Designing a minibinder against NifZ

The target is nitrogen fixation protein NifZ from Rhodospirillales, or possibly one domain of it: MRRETVNELAGPPVFRPGQKVVARYRVKNDGTFPGRDIGDVLVLKGDLGYVRDVGTFLQQFYVYAVEWVDRGVVVGMRGKELLRPEETAAAPGGRP

The starting binder has 77 residues: SSLYRLAPFFAARGYDVVGMPEDATPDRLRLVLEDKRTGRYVALTAEHMAQIRKNPVFPPDAPVFATREEALAYLRQ

Predicted complex (target, then binder):
Amino acid sequence: MRRETVNELAGPPVFRPGQKVVARYRVKNDGTFPGRDIGDVLVLKGDLGYVRDVGTFLQQFYVYAVEWVDRGVVVGMRGKELLRPEETAAAPGGRP
Amino acid sequence: SSLYRLAPFFAARGYDVVGMPEDATPDRLRLVLEDKRTGRYVALTAEHMAQIRKNPVFPPDAPVFATREEALAYLRQ
């Protein structure tokens, strides 16, 4: 929907430094992440991470510096790519 | 573009990514950073970006400008 082009930066960041998060989706390297091949998996769905810092990208959206515990790597993430751990534990049921 | 995957490297050093030329491709990536501490702007050339991708060390010779527009203009040369 084109009506979903809301400026994310109009409000505060959803996640804060020190916060525990879970990866919502698998993330592959498209060639922009150093030290890995194109197509390598950087993050697996369900990985546990911690927000180290919050910045902005091109004045368009927040970028969360997330350290992924089992991978020992810090990857830039969008808020829509993250879950709070309680959201996974609550198993809120499917919504289309 | 997934260039934000590398943004934490800059954020940890006090920079936000605030500009990119319209012709951004994997082999010609160029960025403008804002130094949040000073309010000045750093221009990262394609050569700087290639160096960072190989070895994530902030380039000490990156030129600095008073405005975002000046940094972008430098990158368009």

The site on NifZ combines a largely hydrophobic strand surface (F57, F61, V63, V74 to M77), loop residues including D30 to R36, and the charged R52 and E81. All structures and binding changes here come from computer prediction rather than experiment. Each mutant is made from, and compared with, the best design so far, called the parent sequence.

Q: What follows from R to F at loop position 5, with R to N at position 53 in the second helix?

A: Predicted affinity decreases. Binder F5 gains hydrophobic neighbours but loses arginine's salt bridge to target E81, while position 53 shifts its hydrogen bond from target G31 to G35. Either edit could be responsible.

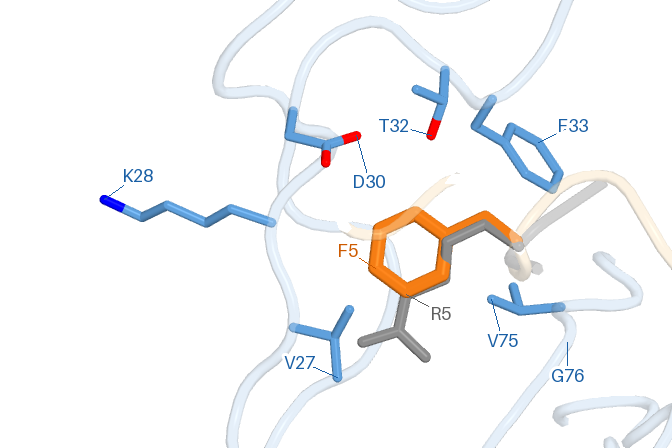
R to F at position 5 (old side chain gray, new orange), with target V27, V75 and G76 in blue. In every panel, a dashed line is a polar contact in that particular model; only those that persist from model to model count as bonds in the text.

Q: What about R to W at position 5 alone?

A: Predicted binding is about the same, so R5 stays. Tryptophan lies against target V27, K28 and V75 and keeps the backbone bond to G76. The added packing may offset the lost salt bridge.

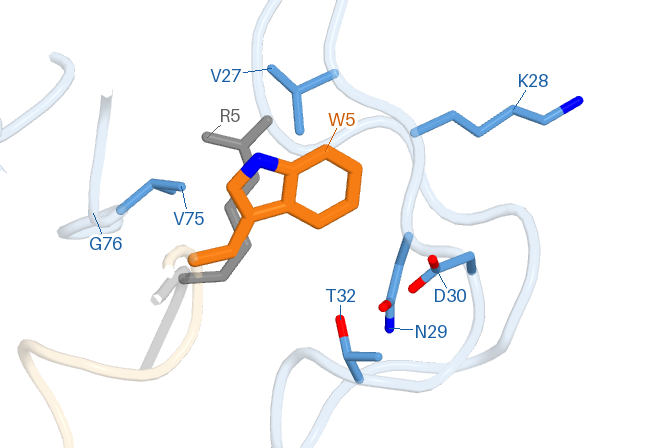
R to W at position 5, with target V27, K28 and V75.

Q: How does Y to L at loop position 4 fare?

A: This mutant is a poorer predicted binder. Tyrosine touches target F57, F61, V63 and G76 to R78, and hydrogen-bonds to E81. Leucine retains only F57 and R78, suggesting it cannot fill the ring's space.

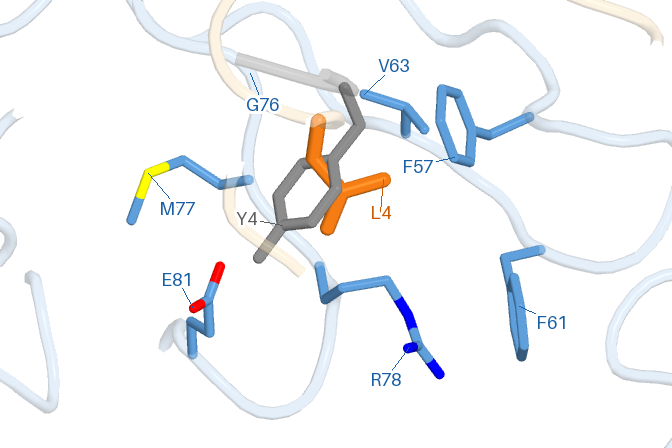
Y to L at position 4, with target F57, F61 and R78.

Q: What happens with Y to A at position 4 plus R to D at position 5?

A: Predicted binding is far weaker. The binder cannot be placed reliably, so its contacts are unknown. Removing the ring and reversing the charge that paired with target E81 are both plausible causes.

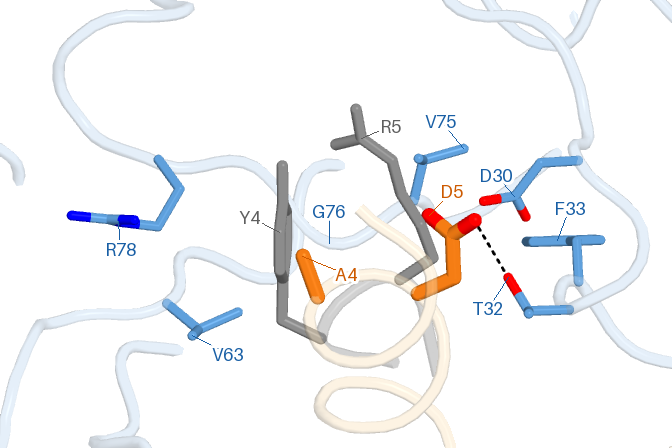
Y to A at position 4 and R to D at position 5, with target V63, G76 and R78.

Q: What does D to N at position 16, in the first strand, do?

A: Predicted affinity is essentially unchanged, and the edit is dropped. Both side chains only graze target G55 and T56, so the charge probably matters little.

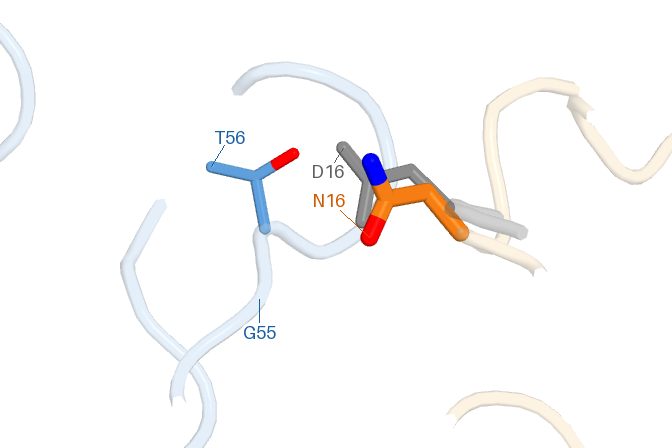
D to N at position 16, with target G55 and T56.

Q: And A to D at position 12, in the first helix?

A: Predicted affinity increases, and this becomes the parent sequence. Alanine hardly reaches target D53, whereas aspartate forms a salt bridge with target R52, the likely source of the gain. Binder F9 and I52 also settle against target P34.

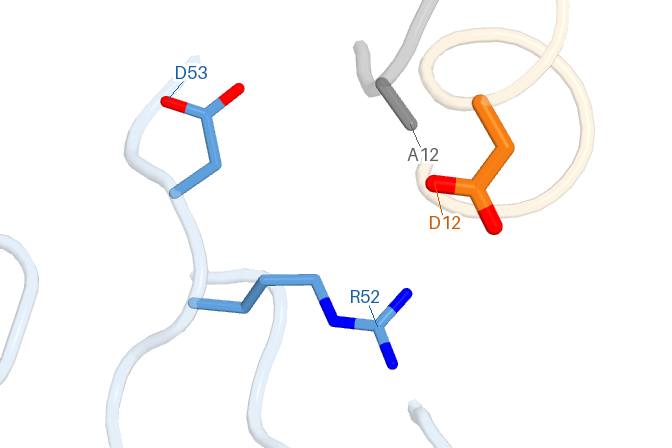
A to D at position 12, with target R52 and D53.

Q: What follows from S to A at loop position 2, with L to S at position 6 in the first helix?

A: The pair is predicted to boost binding, and both edits join the parent sequence. Position 2 gives up a hydrogen bond to target T32 and only brushes D30. Binder S6 rests on target P34, which leucine scarcely touched, and binder M20 gains target F57. The binder may sit more snugly, but neither edit can be credited alone.

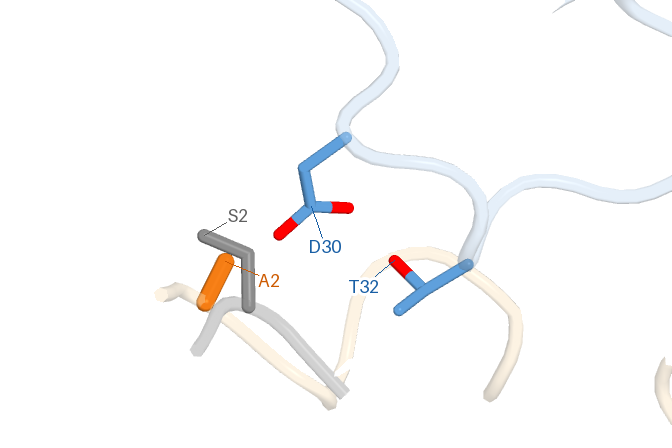
S to A at position 2, with target D30 and T32.

Q: How does Y to F at position 4 fare?

A: It roughly matches the parent sequence in silico, and Y4 stays. Phenylalanine loses target E81 but keeps the ring's other contacts, suggesting that the ring matters more than the hydroxyl.

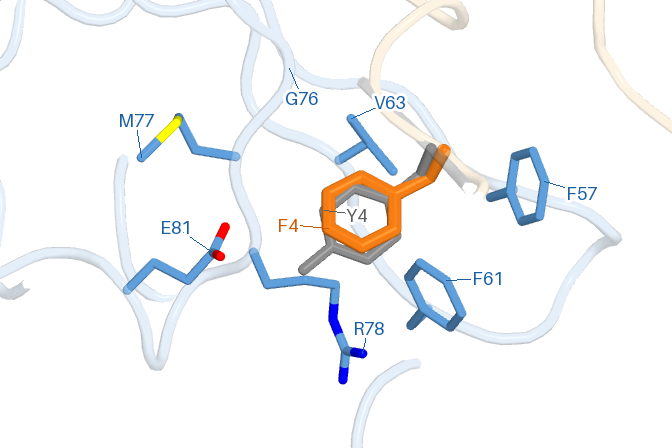
Y to F at position 4, with target F57, F61 and E81.

Q: What if Y to F at position 4 comes with F to W at position 9, in the first helix?

A: Predicted binding holds level, and neither edit is kept. The bond to target E81 is again lost, while binder W9 meets target P34 as phenylalanine did, finding no new partner for its larger ring.

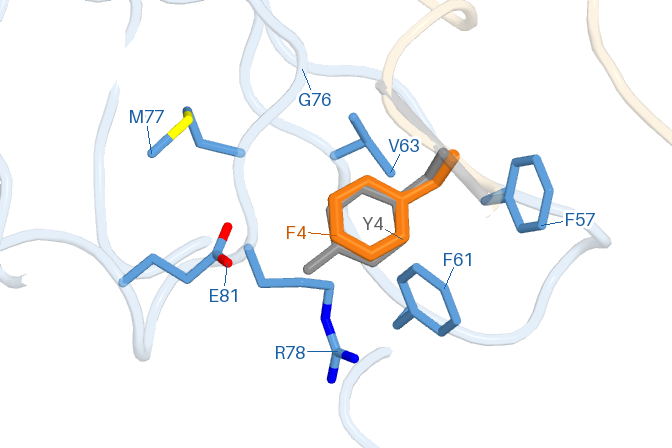
Y to F at position 4, with target V63, M77 and E81.

Q: And Y to F at position 4 with M to I at position 20, in the first strand?

A: Predicted affinity decreases sharply. F4 alone is tolerated, which points to binder I20 or the combination. Isoleucine touches target F57 and L58 just as methionine does, so the contacts do not explain the drop.

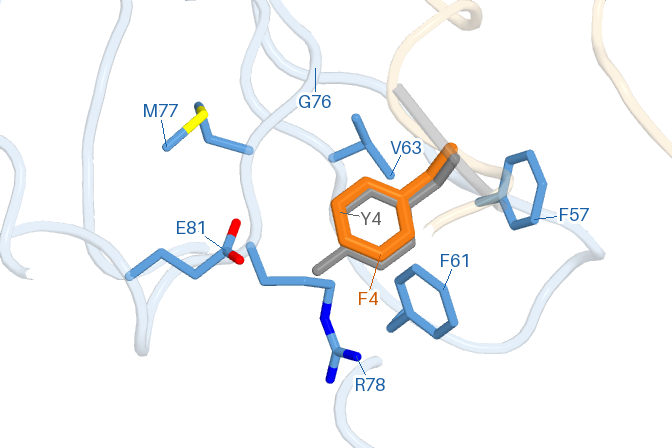
Y to F at position 4, with target F57, G76 and R78.

Q: What does Y to E at position 4 do?

A: It is predicted to diminish binding greatly. Glutamate loses target F61, G76 and M77 and puts a negative charge near E81, probably adding repulsion to poorer packing.

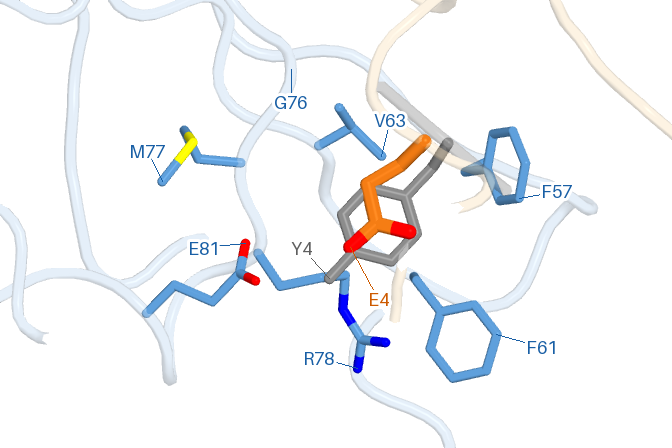
Y to E at position 4, with target F61, R78 and E81.

Q: What about M to Q at position 20?

A: This mutant underperforms in silico. Glutamine keeps target L58 but loses F57, and its polar amide presumably suits this greasy patch less well than methionine.

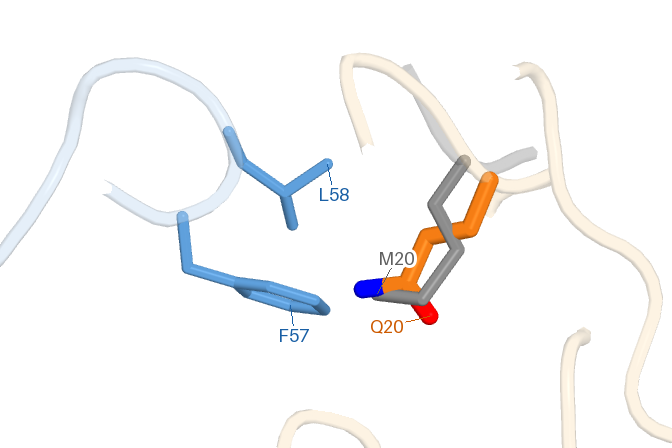
M to Q at position 20, with target F57 and L58.

Q: What happens with S to Q at position 1, the binder's N-terminus, plus Y to F at position 4?

A: Predicted binding is weaker. Binder F4 loses target E81 as it does alone, implicating Q1 or the pairing. Serine and glutamine both merely skim target D30, leaving the cause unclear.

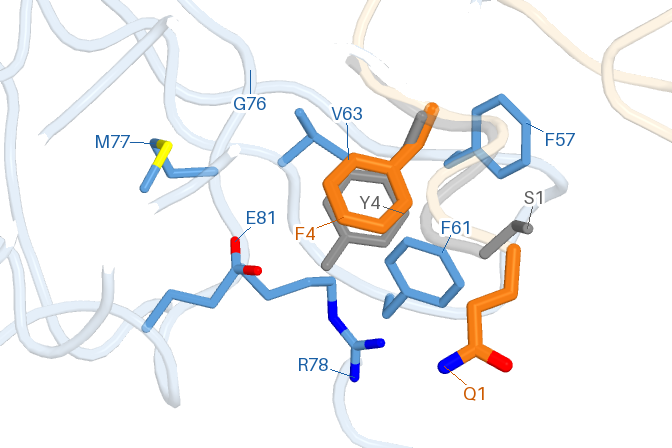
Y to F at position 4 and S to Q at position 1, with target F57, F61 and E81.

Q: How does V to I at position 18, in the first strand, fare?

A: Predicted affinity holds steady, so V18 remains. Both residues lightly touch target L58, and isoleucine also grazes Q59, apparently too peripheral a contact to matter.

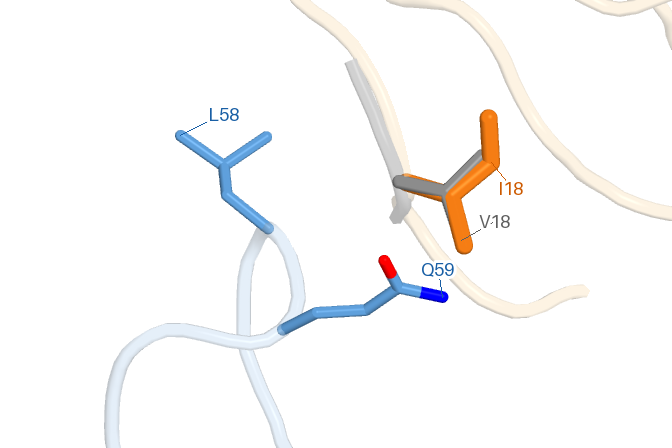
V to I at position 18, with target L58 and Q59.

Q: What does D to L at position 12 do?

A: The result is a poorer predicted binder. Leucine forfeits the salt bridge to target R52 and finds no lasting contact, supporting the value of that charge pair.

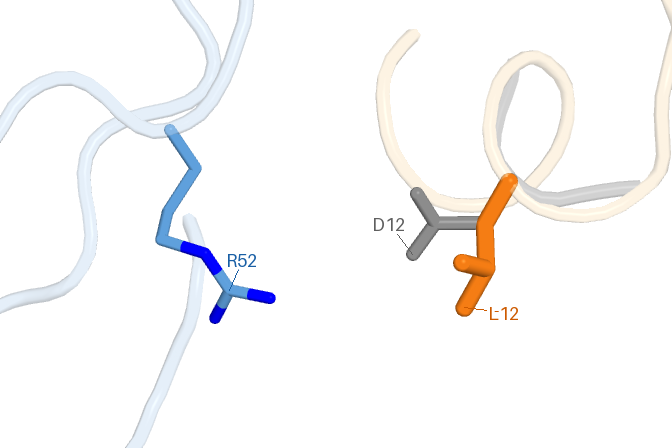
D to L at position 12, with target R52.

Q: And S to Q at position 1 with F to W at position 9?

A: Predicted affinity decreases. Binder Q1 loses the faint touch on target D30, W9 stays on target P34, and binder M20 slips off target F57. Both mutants carrying Q1 underperform in silico, which casts suspicion on it, though it is never tested alone.

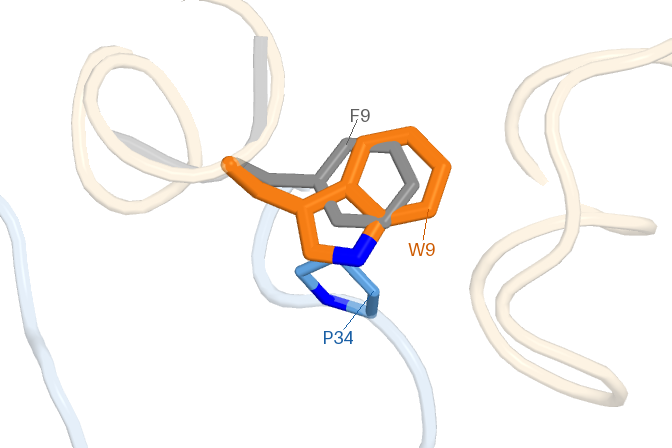
F to W at position 9, with target P34.

The best design overall carries S to A at position 2, L to S at position 6 and A to D at position 12. It is a far better predicted binder than the start, with a confidently modelled interface.

Its sequence is: SALYRSAPFFADRGYDVVGMPEDATPDRLRLVLEDKRTGRYVALTAEHMAQIRKNPVFPPDAPVFATREEALAYLRQ

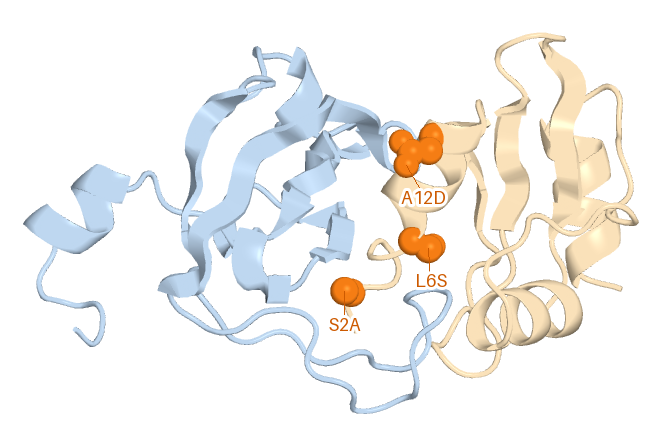
The final complex, with the target pale blue, the binder pale orange and side chains that differ from the start as orange spheres.

For this target, the predictions favor an aromatic ring, tyrosine or phenylalanine, at binder position 4 against target F57, F61 and V63. They also favor aspartate at position 12 opposite target R52, and methionine at position 20 on target F57 and L58. Position 5 suits arginine, which pairs with target E81, although tryptophan is tolerated. Alanine at position 2 and serine at position 6 are favored together, with binder S6, F9 and I52 gathered around target P34. The predictions argue against leucine or especially glutamate at position 4, the pairing of A4 with D5, leucine at position 12 and glutamine at position 20. Less certainly, they also disfavor isoleucine at position 20 and glutamine at position 1.